# Nanobody mutations against a pyrin domain-containing protein

The target is a pyrin domain-containing protein from Pomacentridae.

Target sequence: MTTPKEILLRTLEELGKEEFDKFKWYLNQEGVLEDFKSIPKSRLEDANRVNTVDQMVQINGTTNAIKVTEKVLMKMNKIELVRKISRTIKECTGK

Starting nanobody, numbered sequentially rather than by an antibody scheme: QVQLQESGGGLVQAGDSLRLSCAASGRTSDILEIGWFRQAPGKEREFVAGIYWYGGNTHYADFVKGRFTISRDNVKNTVYLQMNSLKPEDTAVYYCAAGLLGEDNFDDDGDGYWGQGTQVTVSS

Here is the predicted structure of the unmutated complex.
């Protein structure tokens, strides 16, 4: 059974270094995420993918961390990753 | 919550065009994707086209490539399905549906956010 944190980690592992840096940049942007809390730069600047998943869950909670990830990936035009998240959620909920 | 209202269906002749609208209201910031589906009498509901809410990427079922175009008006929170070169086999009730952030794309067991449907009838 894949956990929410594992879904997020596998997703971030698909990003190359530049893409991952851009993903973290979006996490810090006020107003871009709308209903979700931004993550302070100090928590992200030296964060690897595991640390970043932990920060997303700590700041926004598990359910919202998934939503934040999907929203950022859509803004980055990473649609296949968004679809992969949706398929994994469907498999994990027994559907 | 998200509410969807379809409009624009009707009776047309083969070869005609028709534009369907799907107006979204409520908590539209939760939308991941809007899709159009159709269901003909005695058949299963089938995917027609989808558009991602943020970024605007589109995708289509194979049977409608080149004839239908999905688009979105961000100001009105409305998604359109432009249907050109309609054929009698396009006759169906057309539904729009919302896939939400953090959920599967479209809930096929009835828990999703669906409009009421709009009838499209194409006579030969």
């Amino acid at each position: 059974m894949t956990t929410p944190k594992e879904i997020l980690l596998r997703t971030l592992e698909e990003l190359g270094k530049e893409e991952f840096d851009k993903f973290k940049w979006y996490l810090n942007q006020e107003g871009v995420l709308e209903d979700f809390k931004s993550i302070p730069k100090s928590r992200l600047e030296d964060a690897n993918r595991v640390n970043t998943v932990d920060q997303m869950v700590q700041i926004n909670g598990t359910t919202n961390a998934i939503k934040v990830t999907e929203k950022v990936l859509m803004k980055m035009n990473k649609i296949e990753l968004v679809r992969k998240i949706s398929r994994t959620i469907k498999e994990c909920t027994g559907k | 919550q998200v509410q969807l209202q379809e409009s624009g269906g009707g009776l047309v002749q083969a070869g005609d065009s028709l534009r369907l609208s799907c107006a979204a209201s409520g908590r539209t910031s939760d939308i991941l994707e809007i899709g159009w589906f159709r269901q003909a009498p005695g058949k299963e509901r089938e995917f027609v086209a989808g558009i991602y809410w943020y970024g605007g990427n589109t995708h289509y079922a194979d049977f409608v490539k080149g004839r239908f175009t999905i688009s979105r008006d961000n100001v009105k929170n409305t998604v359109y399905l432009q249907m050109n070169s309609l054929k009698p086999e396009d006759t169906a009730v057309y539904y729009c549906a919302a896939g939400l952030l953090g959920e599967d794309n479209f809930d096929d067991d009835g828990d999703g956010y669906w409009g009421q449907g709009t009838q499209v009838t194409v006579s030969s």

All structures and binding effects described here are computed, not measured.

## 1. Ile34Val

The binder's Ile34, in CDR1, has no lasting contact with the target. What does shortening it do?

Predicted affinity is essentially unchanged, so the starting design remains the running best. Val34 also stays clear of the target, and a hydrogen bond from binder His59 to target Arg83 brings no evident gain.

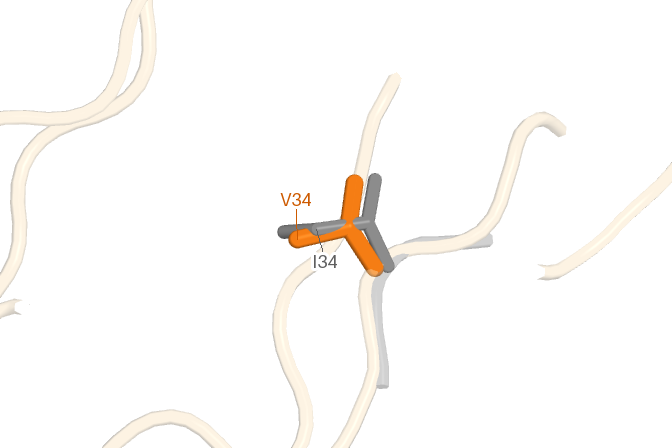
Ile34Val, with no target residue close enough to draw; close-ups show old side chains gray, new ones orange and target residues blue. Each close-up shows one of several predicted models, with close polar atoms joined by dashes; the text goes by what most predictions agree on, which may be fewer bonds.

## 2. Asn57Ala and Asn105Pro

Asn57 in CDR2 hydrogen-bonds to target Asn77 and rests against Ile79, while Asn105 in CDR3 grazes target Ser86. How do alanine and proline compare?

The mutant ranks better and becomes the running best. Ala57 gives up the hydrogen bond but still meets Ile79, and Pro105 settles against Ser86. Proline may stiffen the loop usefully, though neither mutation can be credited alone.

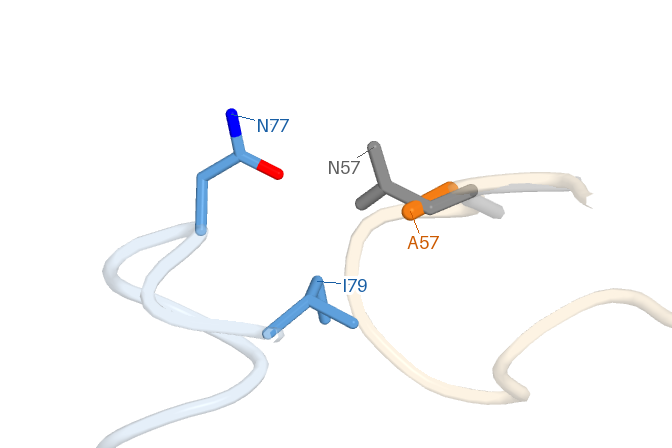
Asn57Ala beside target Asn77 and Ile79.

## 3. Tyr54Thr and Glu103His

Tyr54 in CDR2 hydrogen-bonds to target Glu34 and lies across Lys71, Met74 and Lys75. Glu103 in CDR3 brushes target Ser86 and Ile89. What follows from replacing both?

Computed binding goes down, and the pair is dropped. Thr54 loses Glu34 and Lys71, while His103 remains peripheral. Reduced coverage of the target helix is a plausible cause.

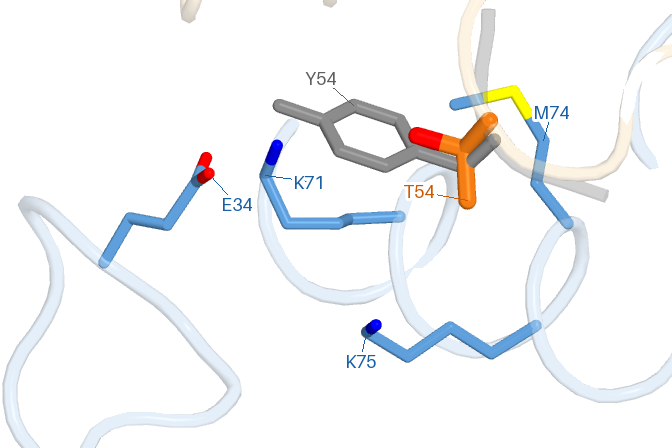
Tyr54Thr with target Glu34, Lys71, Met74 and Lys75.

## 4. Leu32Lys

Leu32 in CDR1 leans on target Met74. How does a charged side chain fare here?

Predicted affinity rises, and Lys32 joins the running best. It lies against target Glu70, Met74 and Val82, forms a salt bridge with Glu70 and hydrogen-bonds to Ser86. Its hydrocarbon stem probably replaces leucine's greasy surface while its amino group adds polar partners.

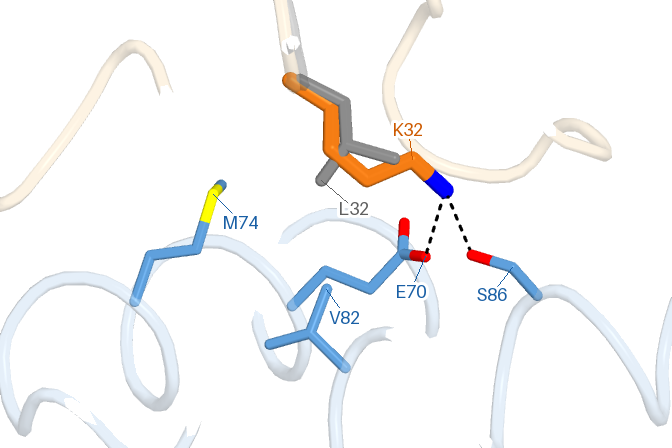
Leu32Lys with target Glu70, Met74, Val82 and Ser86.

## 5. Tyr52Asp and Pro105Asn

Tyr52 in CDR2 covers target Met74 and Ile79 and hydrogen-bonds to Arg83. Pro105 sits against target Ser86. What does this pair do?

The calculation strongly disfavors it, so the running best stands. Asp52 disengages, Asn105 shifts to target Arg83, and the binder's Ser29 and Tyr54 lose their hydrogen bonds. A short, charged side chain probably suits the hydrophobic patch poorly, though losing proline may contribute.

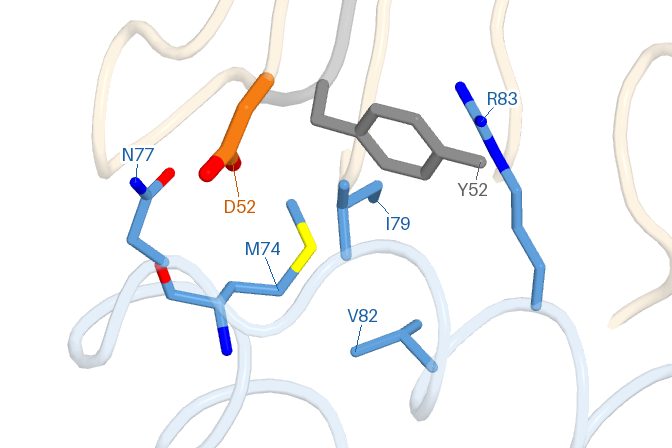
Tyr52Asp with target Met74, Ile79 and Arg83.

## 6. Leu101Phe and Gly102Ile

In CDR3, Leu101 touches target Lys67, and the Gly102 backbone hydrogen-bonds to target Glu70. What happens with larger hydrophobic residues?

The mutant ranks far worse and is set aside. It cannot be placed reliably on the target, so its contacts are unknown. Crowding is possible, but this pair cannot show which mutation is responsible.

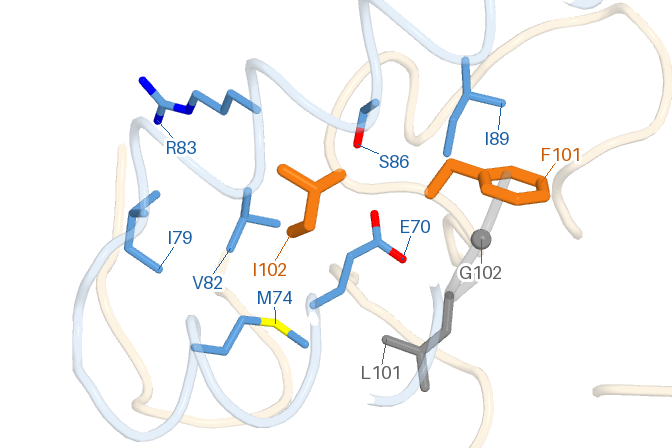
Leu101Phe and Gly102Ile laid onto the earlier pose, near target Glu70, Met74 and Val82.

## 7. Arg27His and Leu101Trp

Arg27 in CDR1 forms a salt bridge with target Asp35, and Leu101 meets target Lys67. Which way does the prediction move?

Predicted affinity falls sharply, and neither mutation is kept. Trp101 spreads over target Lys67, Glu70, Lys71 and Met74, but binder Lys32 loses Met74 and Val82. His27 and Ser29 also let go of target Asp35. The large ring may displace CDR1, so added contact need not help.

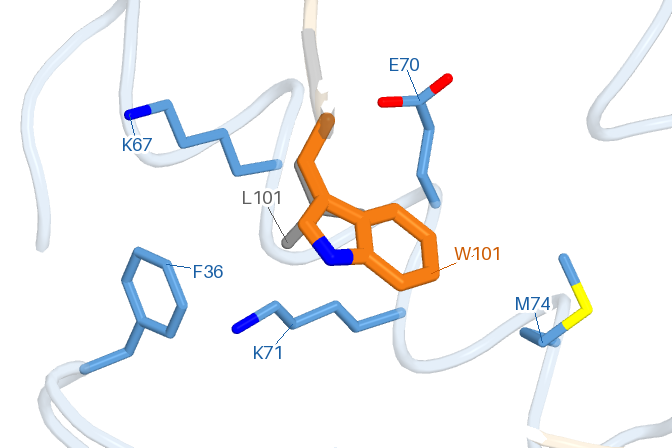
Leu101Trp with target Lys67, Glu70, Lys71 and Met74.

## 8. Gly102Ile

Gly102 meets target Glu70 through its backbone. What does isoleucine do on its own?

Computed binding drops steeply, leaving the running best in place. Again no dependable pose emerges, so this mutation could by itself account for mutant 6. A side chain branched close to the backbone may crowd the site or distort the loop.

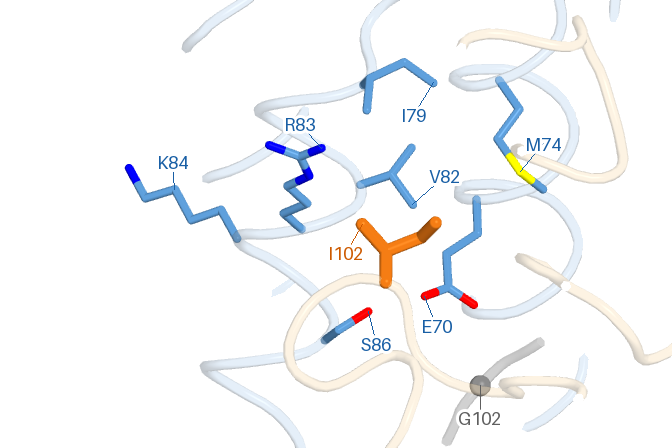
Gly102Ile laid onto the earlier pose, near target Glu70, Met74 and Val82.

## 9. Tyr54Phe and Ala57Ser

Tyr54 hydrogen-bonds to target Glu34 and contacts Lys71, Met74 and Lys75, while Ala57 touches target Ile79. What if one loses a hydroxyl and the other gains one?

This mutant ranks worse and is not retained. Phe54 keeps the helix contacts but loses Glu34, Ser57 stays on Ile79, and binder Lys32 leaves target Val82. The lost hydrogen bond or the added polarity beside Ile79 could be responsible.

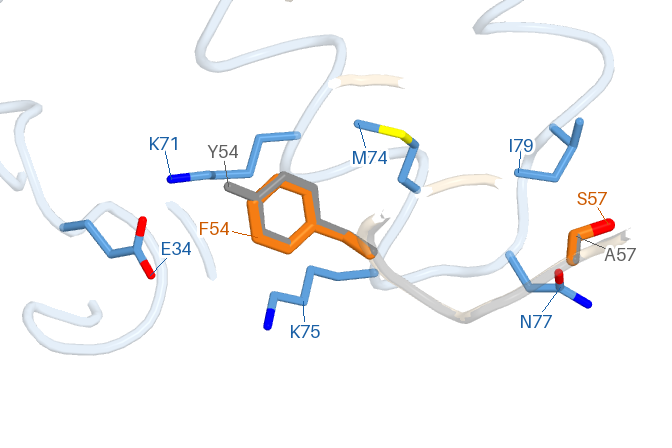
Tyr54Phe and Ala57Ser with target Glu34, Lys71, Met74, Lys75 and Ile79.

## 10. Ile34Val

Binder Ile34 still makes no persistent target contact. How does valine fare in the current running best?

The ranking hardly moves, and isoleucine stays. Val34 likewise lies outside the interface, which probably explains the indifference.

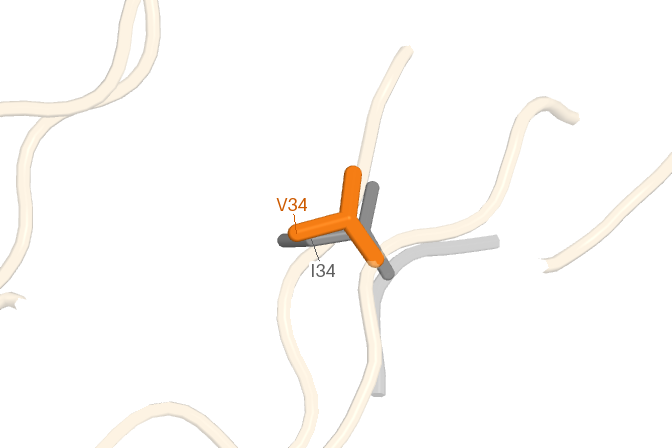
Ile34Val, with no target residue near enough to show.

## 11. Arg27Ile and Asp30Leu

In CDR1, Arg27 pairs with target Asp35 and Asp30 skims target Lys67. What comes of removing both charges?

Predicted affinity holds about level, and the running best is unchanged. Ile27 loses the salt bridge, Leu30 remains marginal, and binder Tyr54 loses its hydrogen bond to target Glu34. These bonds appear dispensable here.

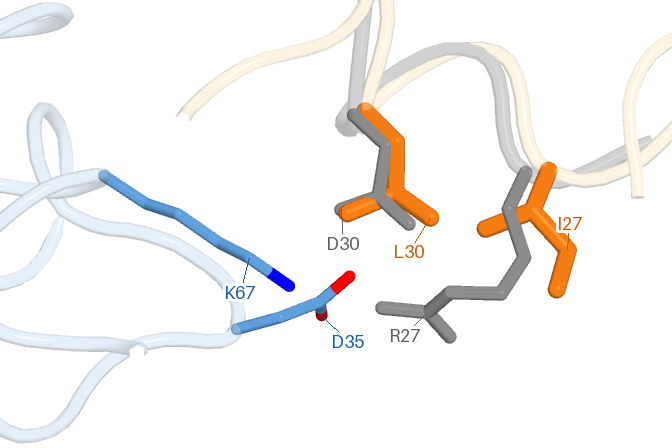
Arg27Ile and Asp30Leu near target Asp35 and Lys67.

## 12. Tyr52Ser and Pro105Ile

Tyr52 engages target Met74, Ile79 and Arg83, and Pro105 rests on target Ser86. How do serine and isoleucine perform?

The pair is heavily disfavored by the calculation and discarded. Ser52 retains only Ile79, and Ile105 scarcely reaches Ser86. A new salt bridge from binder Glu33 to target Arg83 does not compensate. The missing ring is a likely cause, but proline is again lost alongside it.

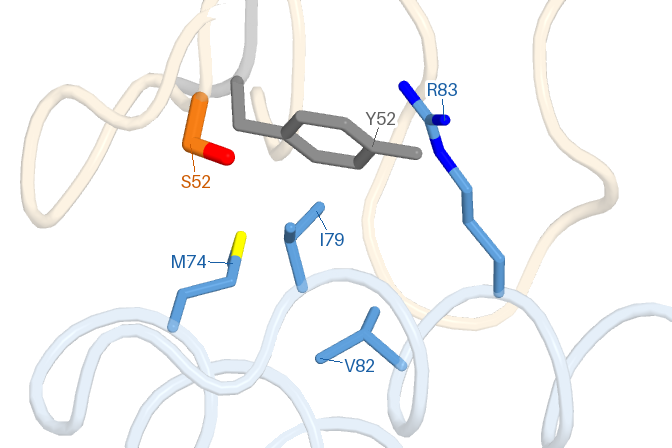
Tyr52Ser with target Met74, Ile79, Val82 and Arg83.

## 13. Ser29Ala and Asp30Asn

Ser29 in CDR1 touches target Glu34 and hydrogen-bonds to Asp35, while Asp30 grazes target Lys67. What is the effect of changing both?

Computed binding stays much the same, so neither is adopted. Ala29 only brushes the acidic target loop, and Asn30 has no regular partner. Polar contacts at this edge probably add little, since water competes for them.

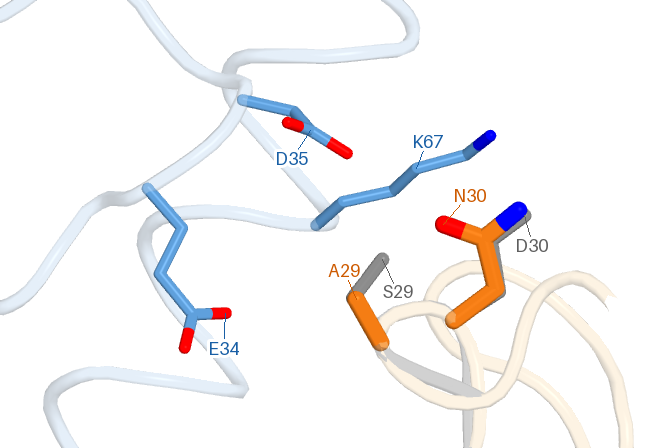
Ser29Ala and Asp30Asn near target Glu34, Asp35 and Lys67.

## 14. Tyr54Asp and Gly102Asn

Tyr54 spans target Glu34, Lys71, Met74 and Lys75, and Gly102 hydrogen-bonds to target Glu70. Where does this mutant rank?

It ranks about level with the running best, which stays. Asp54 forms salt bridges with Lys71 and Lys75, perhaps offsetting the lost ring and its closeness to the like-charged Glu34. Asn102 preserves the backbone bond and touches target Ile66 and Lys67, so glycine is not the only residue that fits.

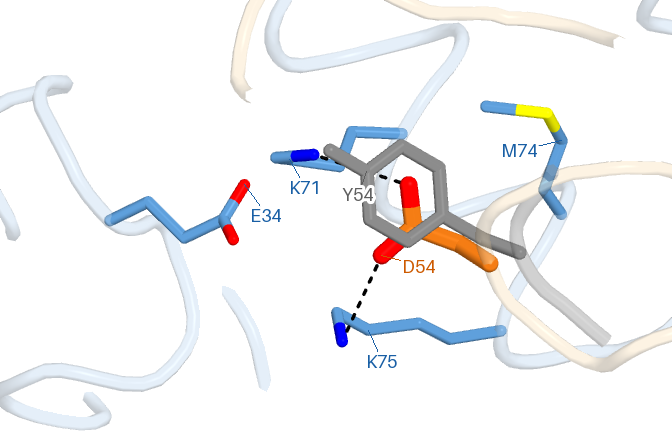
Tyr54Asp with target Glu34, Lys71, Met74 and Lys75.

## 15. Lys32Leu and Leu101Gly

Lys32 engages target Glu70, Met74, Val82 and Ser86, while Leu101 contacts target Lys67. What happens when both are exchanged?

Predicted affinity falls a long way, and the mutant is dropped with no trustworthy pose. Leu32 allowed a pose in mutant 2, which differs only at position 101. Glycine there may remove needed packing or loosen CDR3, on top of the loss of Lys32's polar bonds.

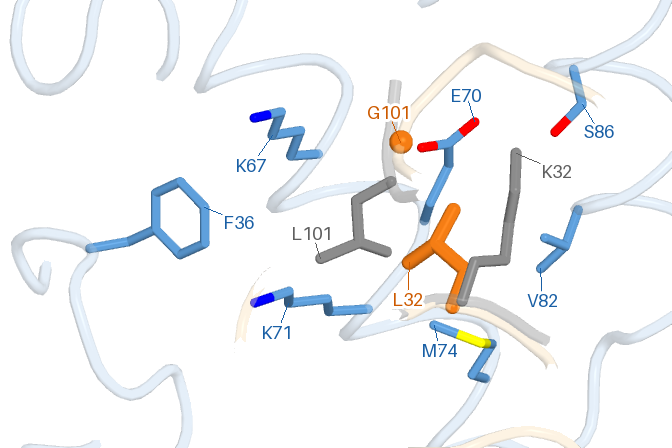
Lys32Leu and Leu101Gly with target Lys67, Glu70, Met74, Val82 and Ser86.

## 16. Ser29Asn and Tyr54Asp

Ser29 hydrogen-bonds to target Asp35, and Tyr54 lies over target Glu34, Lys71, Met74 and Lys75. How does this combination do?

The calculation shows no clear preference, and the running best carries on. Asn29 leaves Asp35 and grazes Lys71, while Asp54 again pairs with Lys71 and Lys75. Charge pairing seems able to stand in for the tyrosine.

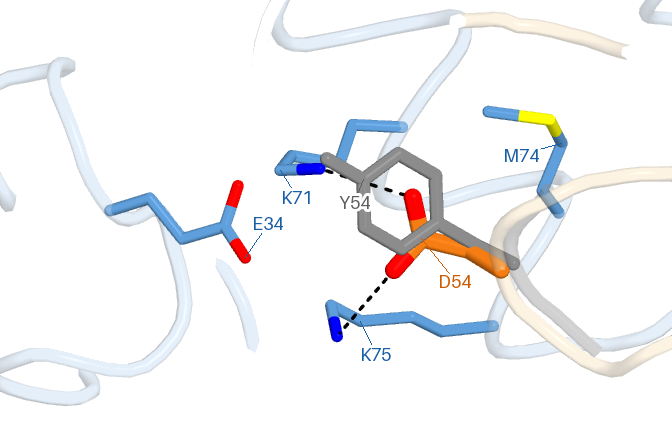
Tyr54Asp beside target Glu34, Lys71, Met74 and Lys75.

## 17. Asp104Gly and Phe106Leu

In CDR3, Asp104 lies against target Lys90, and Phe106 has no sustained target contact. What do smaller residues bring?

Computed binding goes up, making this the running best. Gly104 makes a backbone-to-backbone hydrogen bond with target Lys95, and binder Asp109 gains a salt bridge with Lys90. Leu106 stays off the target. The loop may be freer to rearrange, though the two mutations' shares are unknown.

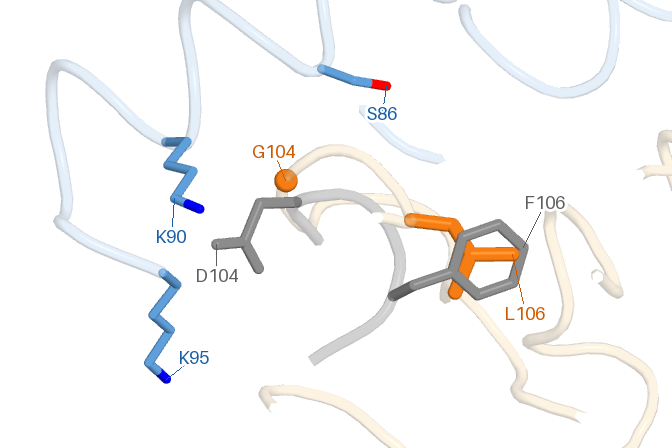
Asp104Gly and Phe106Leu near target Ser86, Lys90 and Lys95.

## 18. Glu103Tyr

Glu103 lightly touches target Glu70, Ser86 and Ile89. What does an aromatic ring do here?

Predicted affinity barely changes, and glutamate is retained. Tyr103 rests against target Lys95 and binder Pro105 gains Arg87, but these contacts may be too peripheral to matter.

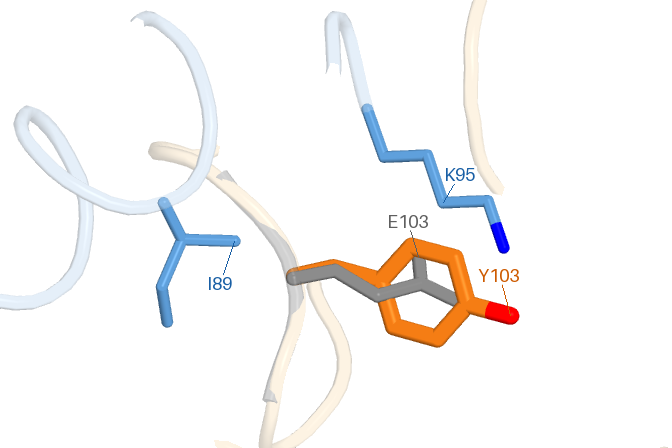
Glu103Tyr with target Ile89 and Lys95.

## 19. Lys32Trp and Gly104Ser

Lys32 bonds to target Glu70 and Ser86 while touching Met74 and Val82. The Gly104 backbone pairs with target Lys95. How do these replacements fare?

The mutant ranks much worse and is not kept. Trp32 contacts target Met74, Val82 and Arg83 but lacks lysine's polar bonds, and Ser104 loses the backbone bond. Binder Ala57 also leaves target Ile79. Either mutation could drive the decline.

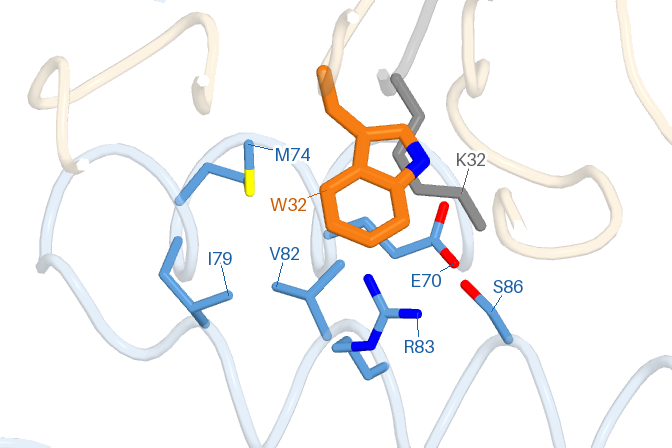
Lys32Trp with target Glu70, Met74, Val82, Arg83 and Ser86.

## What the predictions favor

The overall best is mutant 17, carrying Leu32Lys, Asn57Ala, Asp104Gly, Asn105Pro and Phe106Leu. It ranks far better than the start, and its interface is predicted with confidence.

Final sequence: QVQLQESGGGLVQAGDSLRLSCAASGRTSDIKEIGWFRQAPGKEREFVAGIYWYGGATHYADFVKGRFTISRDNVKNTVYLQMNSLKPEDTAVYYCAAGLLGEGPLDDDGDGYWGQGTQVTVSS

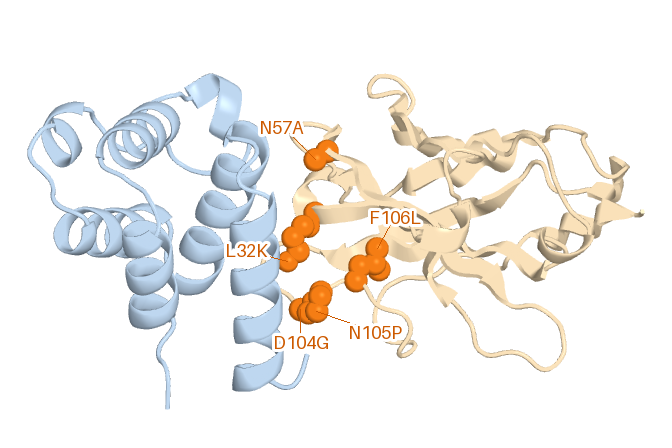
The final complex, with the target pale blue, the binder pale orange and side chains that differ from the start as orange spheres.

The predictions favor covering the target's hydrophobic Met74, Ile79 and Val82 while pairing with the charges around them. Binder position 32 does best with lysine, which combines packing with a salt bridge to target Glu70. Tyrosine at 52 joins the patch to target Arg83, with a small alanine at 57 beside Ile79. Position 54 accepts tyrosine or aspartate against target Lys71 and Lys75.

In CDR3, they favor leucine at 101 and glycine at 102, whose backbone reaches target Glu70, although asparagine is tolerated there. Gly104 and Pro105 accompany a loop that meets target Lys95 and Ser86, with binder Asp107 and Asp109 pairing with Lys90. Binder positions 27, 29, 30, 34 and 103 look permissive.

The clearest mutation to avoid is Gly102Ile. On evidence from paired mutations, the predictions also argue against small residues at 52, tryptophan at 32, threonine or phenylalanine at 54, and either glycine or tryptophan at 101.